# A minibinder against an Oscillospiraceae helix-turn-helix protein

The binder covered a surface formed by short helices and their connecting loops on a helix-turn-helix protein from Oscillospiraceae. This surface combined charged side chains, exposed backbone at a turn, and a small nonpolar patch.

Target sequence, possibly one domain of the protein: MRDLNKDFGAAVSEARRKLGLAQVGLAEELGKTDRSISDMENGKTTPKLDTVALFARRLGISVDAVIHDAPQGDVPFCVKQFFSGMSEEEASRYIRLCEDAQKLHEKT

Starting binder, 81 residues: GKAEIQERTTAIYMKALKELEAAAEAATTKEAFEKTAFQVDDLASGWYNLFPNEEELSPSAKELVSRMRALAAKLQKKINQ

Here is the predicted structure of the unmutated complex.
């Protein structure tokens, strides 16, 4: 039997790192302590459903993937969530903005 | 005893923390700040696992925890810039 608390905690740690957030930074955003983030990431706590949703929403975690021991997918959930229900025209504007930002980063 | 183990562990963690503080000072890229910040997170997590009750910490152990948190916060600010 898998330990879902450890699996979810690992997904939180991975997603947080990919977003460039230290535990203290995530804790500040969510109104929690760095200790509570550390404990959850290491599977020491059993988060309530509202807490799971809070983290999954902020970090773009697919809870379904965690439950089924599946990869988080080709496109991170936060990307899917950001573009969900968006028209192609609006999505294209955001994609262009991101491409322009990449050009500025490459010049530095 | 328990107190002696805490003091020996504090010394080991303090040495590791000083190396991370030096790495933070040397860092010049966002990636270097992120790497260091995540190493501080890992160090803190290891400490919390060994000494879960902050009320039982000696003054030196409390200082270690305070410095880890301060370094993590400083690194997060650098990452956000």
């Amino acid at each position: 039997m898998r330990d879902l608390n450890k699996d979810f905690g690992a997904a939180v740690s991975e997603a947080r790192r990919k977003l460039g957030l230290a535990q203290v930074g995530l804790a500040e955003e969510l109104g929690k302590t760095d200790r509570s983030i550390s404990d959850m990431e290491n599977g020491k706590t059993t988060p309530k459903l509202d807490t799971v949703a809070l983290f999954a929403r902020r970090l773009g975690i697919s809870v379904d993937a965690v439950i089924h021991d599946a990869p988080q997918g080709d496109v991170p959930f936060c990307v899917k969530q950001f573009f969900s229900g968006m028209s192609e025209e609006e999505a294209s504007r955001y994609i262009r903005l991101c491409e322009d930002a990449q050009k500025l980063h490459e010049k530095t | 005893g328990k107190a002696e183990i805490q003091e020996r562990t504090t010394a080991i963690y303090m040495k590791a923390l000083k190396e991370l503080e030096a790495a933070a000072e040397a860092a010049t890229t966002k990636e270097a700040f992120e790497k260091t910040a995540f190493q501080v997170d890992d160090l803190a997590s290891g400490w919390y696992n060994l000494f879960p009750n902050e009320e039982e910490l000696s003054p030196s152990a409390k200082e270690l925890v305070s410095r880890m948190r301060a370094l993590a916060a400083k690194l997060q600010k650098k990452i956000n810039q």

On the binder's second helix, D41 and D42 formed salt bridges with target R16 and R17, respectively, and Y48 hydrogen-bonded to target D34. On its third helix, R69 also paired with target D34, and Q76 bonded to the backbone of target A22.

Every verdict on binding came from a computed assessment of a predicted structure, and nothing was measured. Each round made substitutions in the template, meaning the best binder up to that point.

## Round 1

With F38I, D41L, D42F and Y48R, predicted affinity was lower, and the starting design remained the template. The variant could not be placed reliably on the target. It lacked the acids that had paired with target R16 and R17, and put an arginine where tyrosine had lain against target R35. Poorer charge matching was a plausible cause.

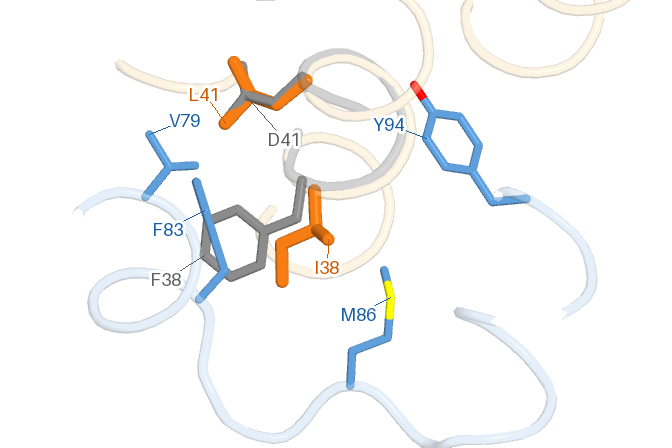
F38I and D41L near target V79, F83, M86 and Y94, with the old binder laid onto the new pose, old side chains gray, new ones orange and target residues blue. Throughout, dashed lines are the polar contacts of just the one model drawn; the description keeps to bonds found in a majority of the models.

## Round 2

E34K, A44L and A73L increased predicted affinity greatly, and this design became the template. Binder A73 had only grazed target V24, whereas leucine rested against it, suggesting better burial of this nonpolar patch. Binder L44 brushed target D34, and K34 kept the contact with target G20. Elsewhere, binder Q76 gained a hydrogen bond to the backbone of target G20, while S45 lost one to target N42. No single substitution could be credited.

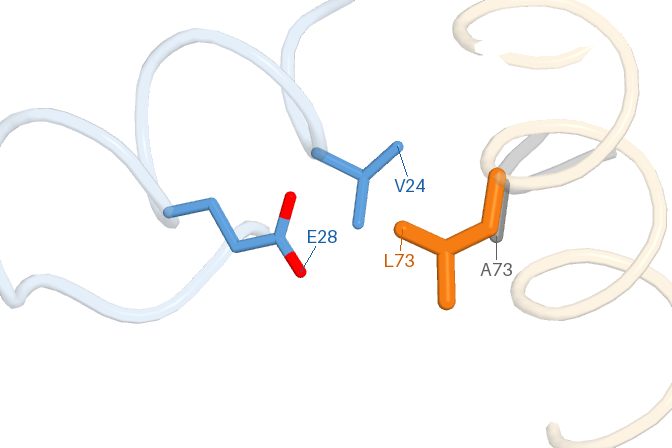
A73L beside target V24 and E28.

## Round 3

A37L with N49Q reduced predicted binding, so the pair was dropped. Binder L37 made fuller contact with target A22 than alanine had, but Q49 lost the asparagine's hydrogen bond to target K44. The longer amide may have fitted poorly, although several other contacts also shifted.

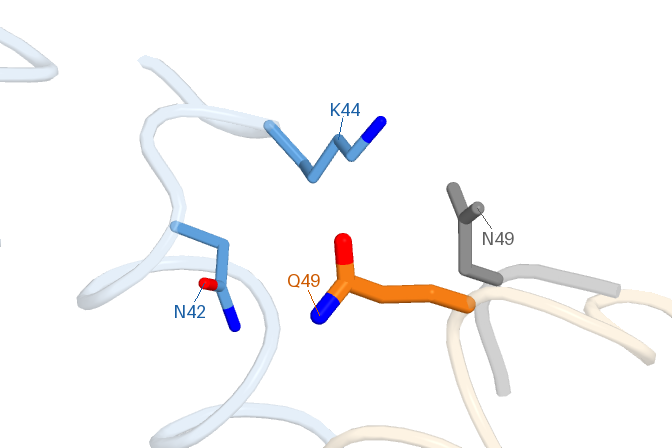
N49Q with target N42 and K44.

## Round 4

For G1S, A37L, N49D and V65I, predicted affinity was higher, and all four entered the template. Binder L37 again met target A22, while D49 turned the hydrogen bond with target K44 into a salt bridge. Binder S1 and I65 made no lasting target contact, and K34 traded its contact with target G20 for a bond to the backbone of target K18. Since A37L had also appeared in round 3, the new charge pair was a likely source of the difference, though it was not isolated.

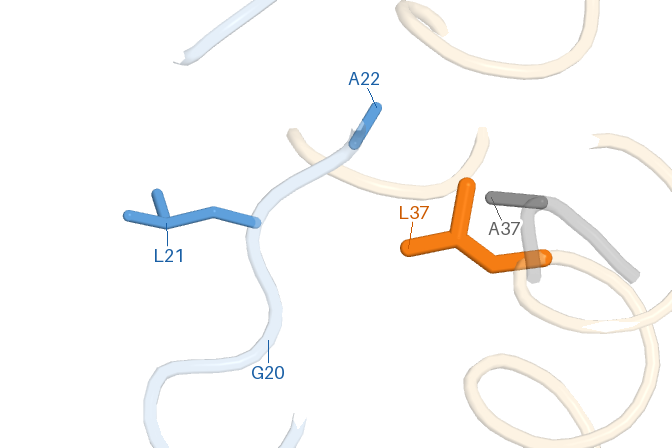
A37L beside target G20, L21 and A22.

## Round 5

K34M, Q76M and N80G decreased predicted affinity and were not kept. The original side chains had hydrogen-bonded to the backbone of target K18, A22 and G20, respectively. Binder M76 still lay against target L21 and A22 and reached G25, but all of those bonds disappeared. The exposed backbone of this turn apparently favored polar partners.

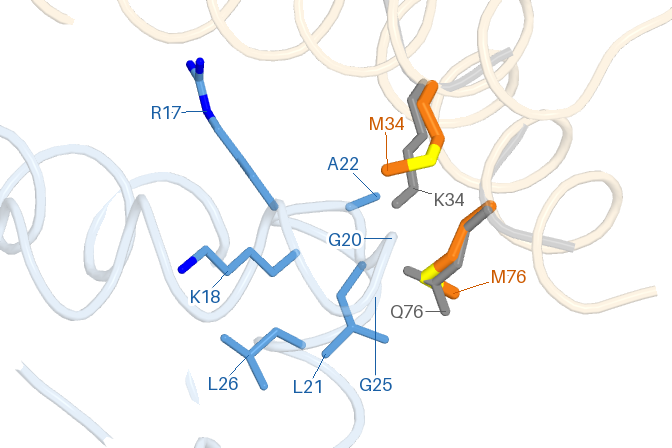
Q76M and K34M with target R17, G20, L21, A22 and G25.

## Round 6

Y48F and L73F were expected to hurt binding severely, and the template stood. No dependable bound arrangement emerged. Phenylalanine lacked the hydroxyl through which binder Y48 had bonded to target D34, while a rigid ring replaced the leucine beside target V24 and E28. Either could have contributed.

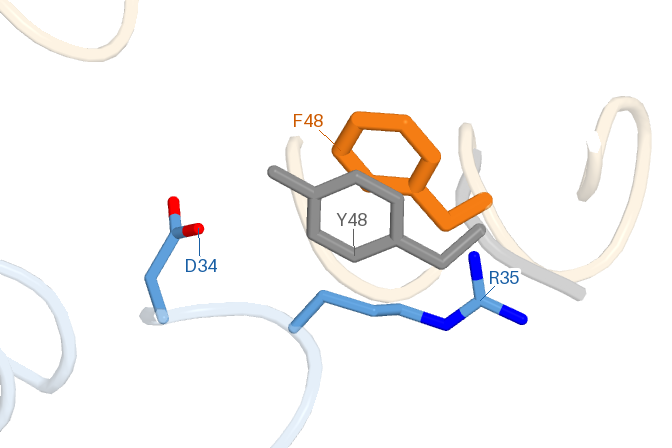
Y48F with target D34 and R35.

## Round 7

After D41E, P52G and R69Q, predicted affinity was far lower, and the set was discarded. The binder's placement became uncertain. In the template, D41 had paired with target R16, R69 with target D34, and the P52 backbone had bonded to target R35. A longer acid, a missing positive charge and a looser loop might each have disturbed that arrangement.

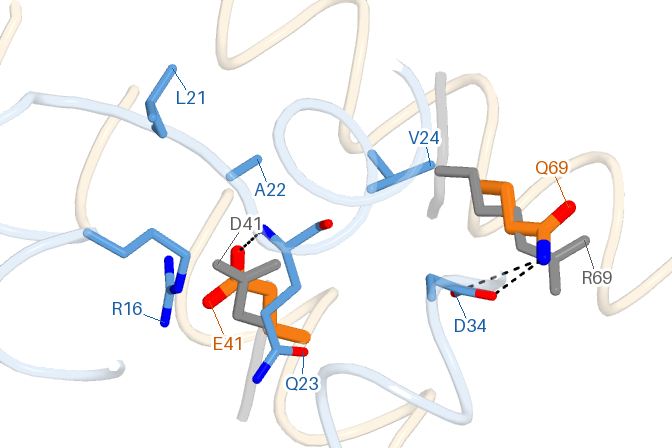
D41E and R69Q with target R16, Q23, V24 and D34.

## Round 8

L37Y, F38Y, Y48H and R69K sharply reduced predicted binding, leaving the template in place. The new contacts could not be trusted. Tyrosines may have crowded target A22 and R17, while histidine and lysine, both shorter than the residues they replaced, may have struggled to reach target D34.

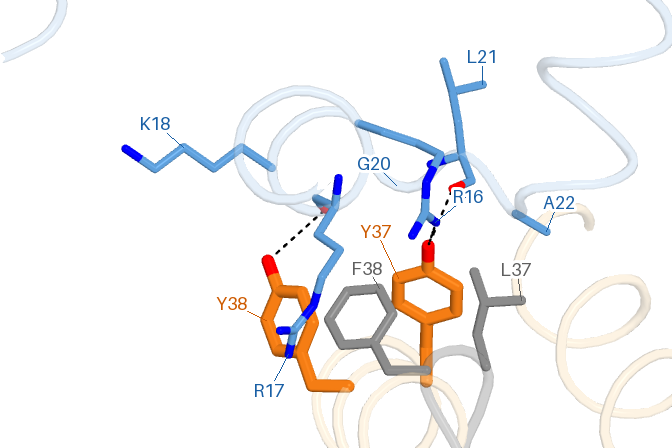
L37Y and F38Y near target R16, R17, G20 and A22.

## Round 9

With L37Q, F38Y, Y48V and P52W, predicted affinity decreased steeply, and none was retained. The complex was too uncertain to interpret. Valine could not have reproduced the hydrogen bond from binder Y48 to target D34, and glutamine was probably a poorer partner than leucine for the methyl group of target A22.

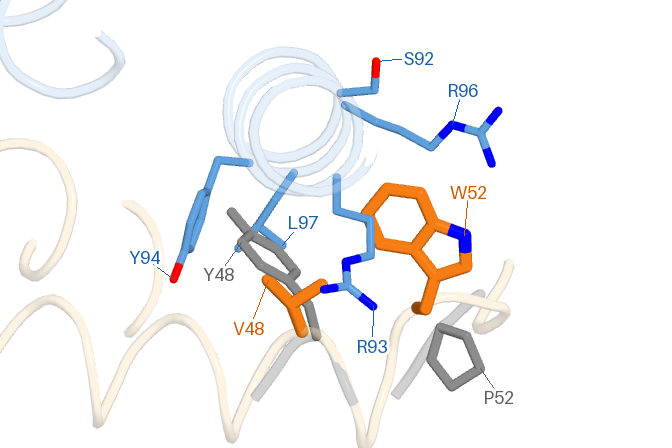
Y48V and P52W near target S92, R93, Y94, R96 and L97, with the old binder overlaid on the new pose.

## Round 10

F38Y, E54S and L73F gave much lower predicted affinity and were set aside. Binder Y38 added a hydrogen bond to the backbone of target R17, and F73 added contact with target G25. However, binder S54 gave up a salt bridge with target R35, and K34 lost its bond to target K18. These mixed changes did not clearly explain so large a drop.

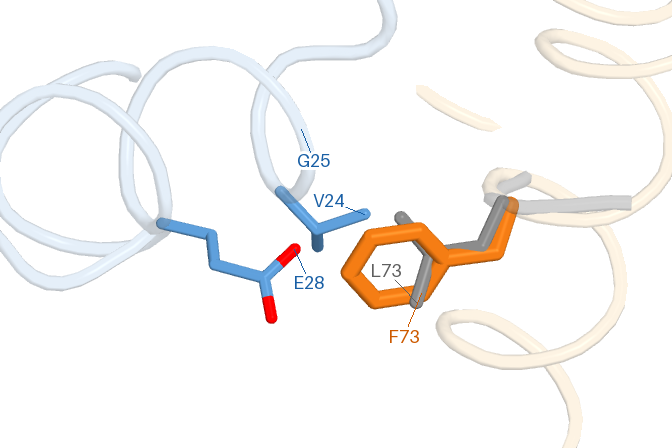
L73F with target V24, G25 and E28.

## Round 11

G46A and E54D improved predicted binding, and both joined the template. Neither new residue made steady contact with the target, and the salt bridge from binder E54 to target R35 was lost, so the contacts did not explain the gain. Alanine, a better helix former than glycine, may have steadied the binder's second helix.

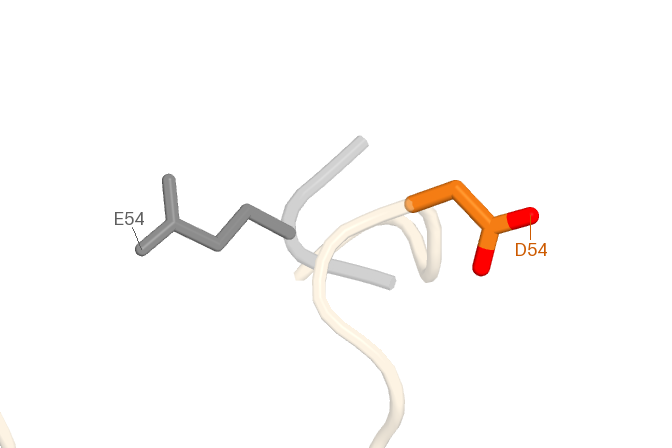
E54D, with the old binder overlaid on the new pose and no target residue close enough to draw.

## Round 12

R69Y, Q76M and N80T were expected to hurt greatly and were not adopted. The variant found no convincing position on the target. It lacked the charge that had paired with target D34 and the amides that had bonded to the backbone of target A22 and G20, which probably loosened the third helix's hold.

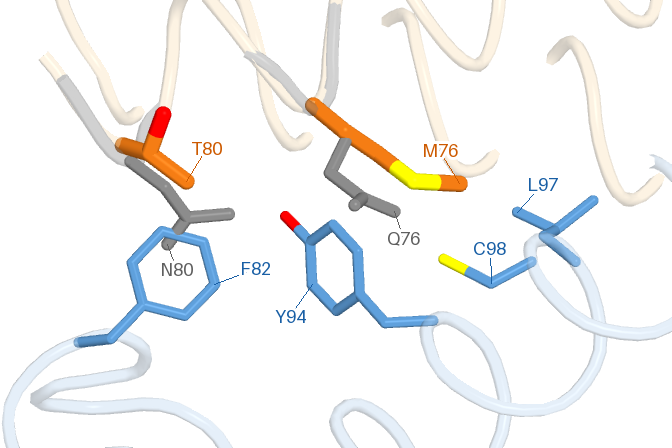
Q76M and N80T near target F82, Y94, L97 and C98, with the old binder superimposed on the new pose.

## Round 13

Y48D, R69Y and Q76E left predicted affinity far lower, so the template was kept. Binder D48 gained a salt bridge with target R35 but sat near the like charge of target D34. Binder Y69 still touched target V24 and D34 without the salt bridge, while E76 preserved the glutamine's contacts. The likeliest problem was that target D34 had exchanged its polar partners for a repelling neighbor.

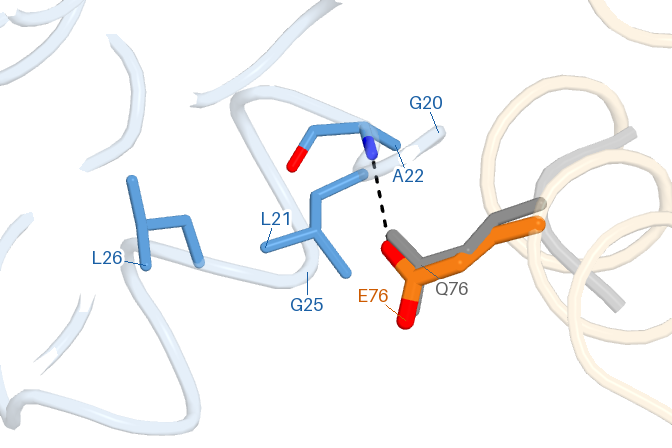
Q76E with target G20, L21, A22, G25 and L26.

## Round 14

Under L37Q, D41N and L73Y, predicted binding was strongly reduced, and the variant was dropped. Its docking was unreliable. Asparagine kept the shape of binder D41 without the charge that attracted target R16, and the replacements for the leucines may have suited target A22 and V24 less well.

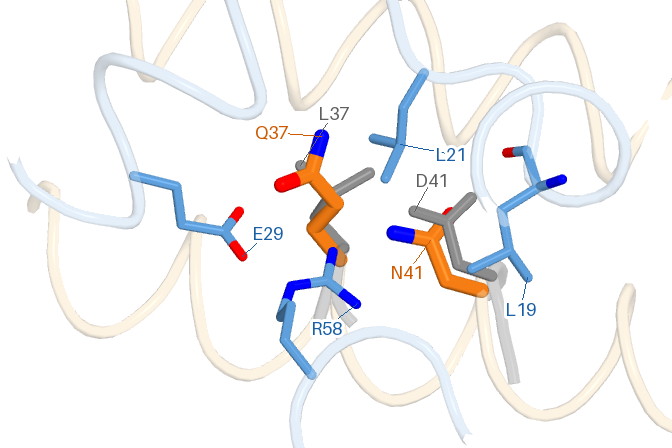
D41N and L37Q near target L19, L21, E29 and R58, with the old binder laid onto the new pose.

## Round 15

A72G and L73G caused a large decrease in predicted affinity and were rejected. No well-defined complex resulted. Glycines removed the side chains facing target V24 and may also have destabilized the binder's third helix.

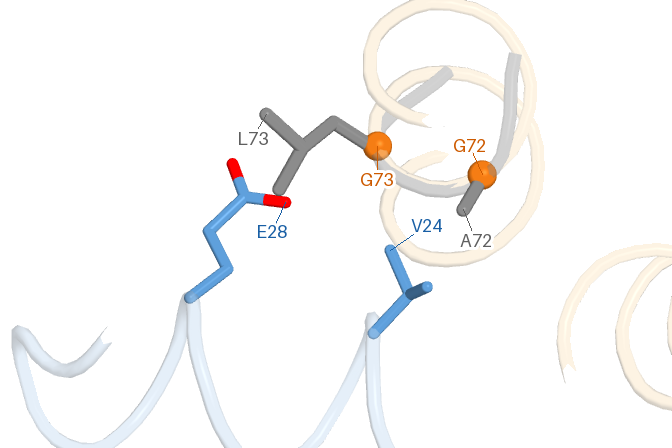
L73G and A72G near target V24 and E28, with the old binder overlaid on the new pose.

## Round 16

Together, F38W, D41A and A72V were expected to hurt substantially, and the template stayed. The binding geometry was unresolved. Alanine could form neither the aspartate's salt bridge with target R16 nor its bond to the backbone of target Q23, and the two larger side chains might have added crowding.

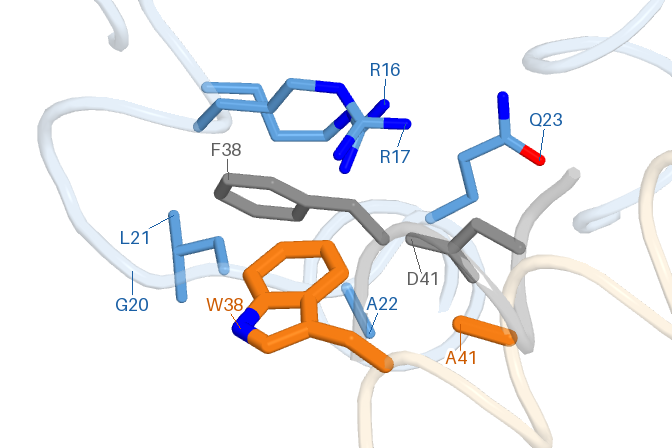
F38W and D41A with target R16, R17, A22 and Q23.

## Round 17

With A26K, K34L, L37A and D49Q, predicted binding was reduced, and nothing carried forward. Binder Q49 lost the salt bridge with target K44, A37 only skimmed target A22, and L34 touched target G20 instead of bonding to target K18. Binder K26 made no lasting contact. Other contacts shifted too, but the result was consistent with the interactions gained in round 4 being useful.

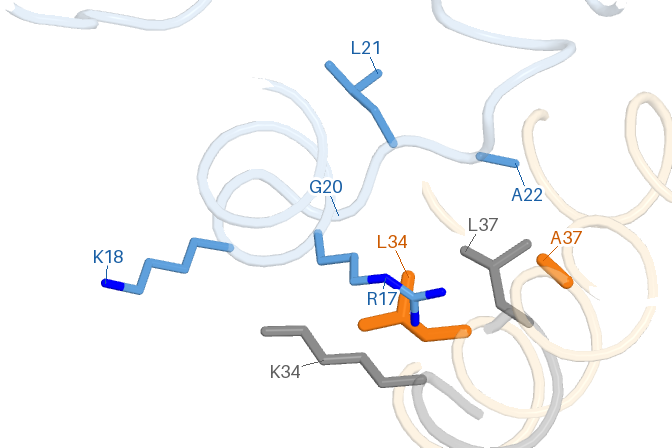
K34L and L37A with target R17, K18, G20, L21 and A22.

## Round 18

K34D, Y48M and Q76H decreased predicted affinity markedly and were discarded. Binder H76 kept the glutamine's contacts and added target G25. Binder D34 lost the lysine's bond to target K18, and M48 stayed against target R35 but no longer engaged target D34. Those losses seemed the more likely causes.

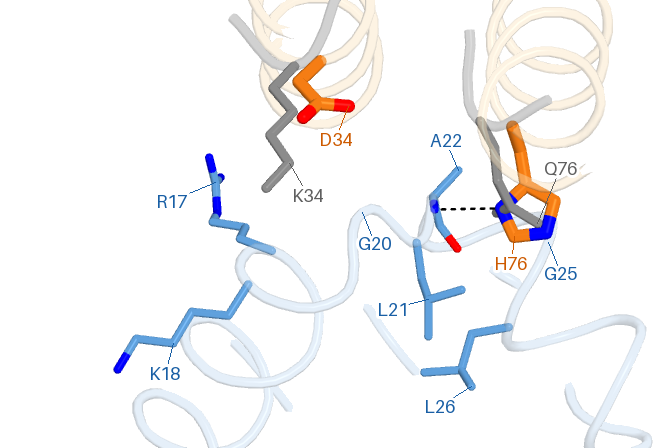
Q76H and K34D with target K18, G20, L21, A22 and G25.

## Round 19

For D41Q with L73N, predicted affinity was much lower, and the template was unchanged. The variant had no trustworthy placement. Neutral amides presumably replaced neither the charge facing target R16 nor the nonpolar surface covering target V24.

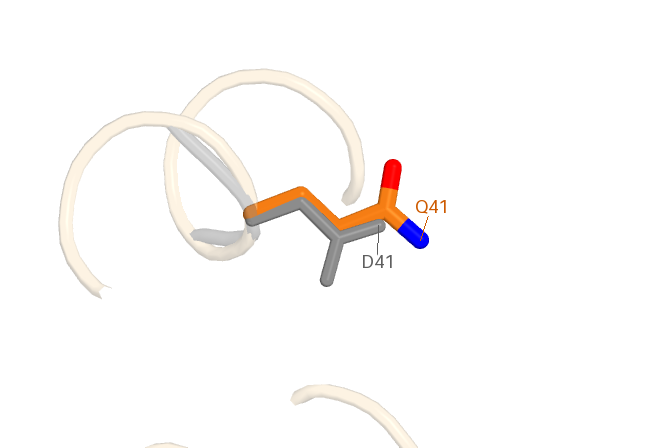
D41Q, with the old binder superimposed on the new pose and no target residue within drawing range.

## What the predictions favored

The best design was the template from round 11, with far higher predicted affinity than the start and a confidently modelled interface. It carried G1S, E34K, A37L, A44L, G46A, N49D, E54D, V65I and A73L.

Final sequence: SKAEIQERTTAIYMKALKELEAAAEAATTKEAFKKTLFQVDDLLSAWYDLFPNDEELSPSAKELISRMRALALKLQKKINQ

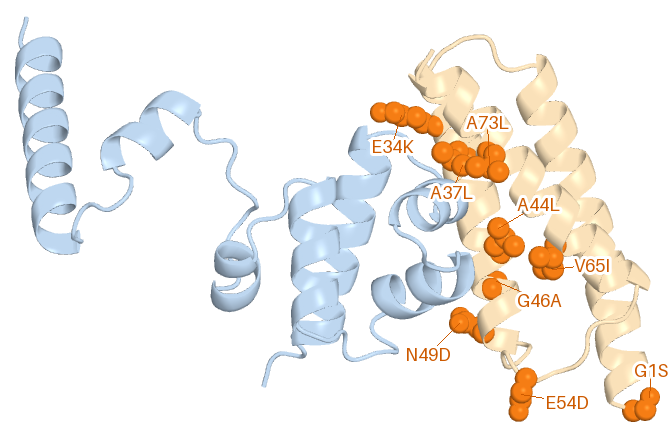
The whole final complex, with the target pale blue, the binder pale orange and side chains that differ from the start as orange spheres.

Because substitutions always came in groups, preferences at single positions remained inferences. The predictions favored aspartates at binder positions 41, 42 and 49, facing target R16, R17 and K44. Target D34 was best served by the hydroxyl of binder Y48 together with the positive charge of R69. Leucines at binder positions 37 and 73 suited target A22 and V24, and binder F38 lay against target R17. Hydrogen-bond donors at binder K34, Q76 and N80 met the backbone around the target's turn.

The clearest thing to avoid was replacing binder D41, Y48 or R69, since every set that did so lowered predicted affinity, even when the replacement was conservative. The predictions also disfavored sets that replaced binder F38, put glutamine at position 49, removed the donors facing the turn, or exchanged L73 for an aromatic residue, asparagine or glycine.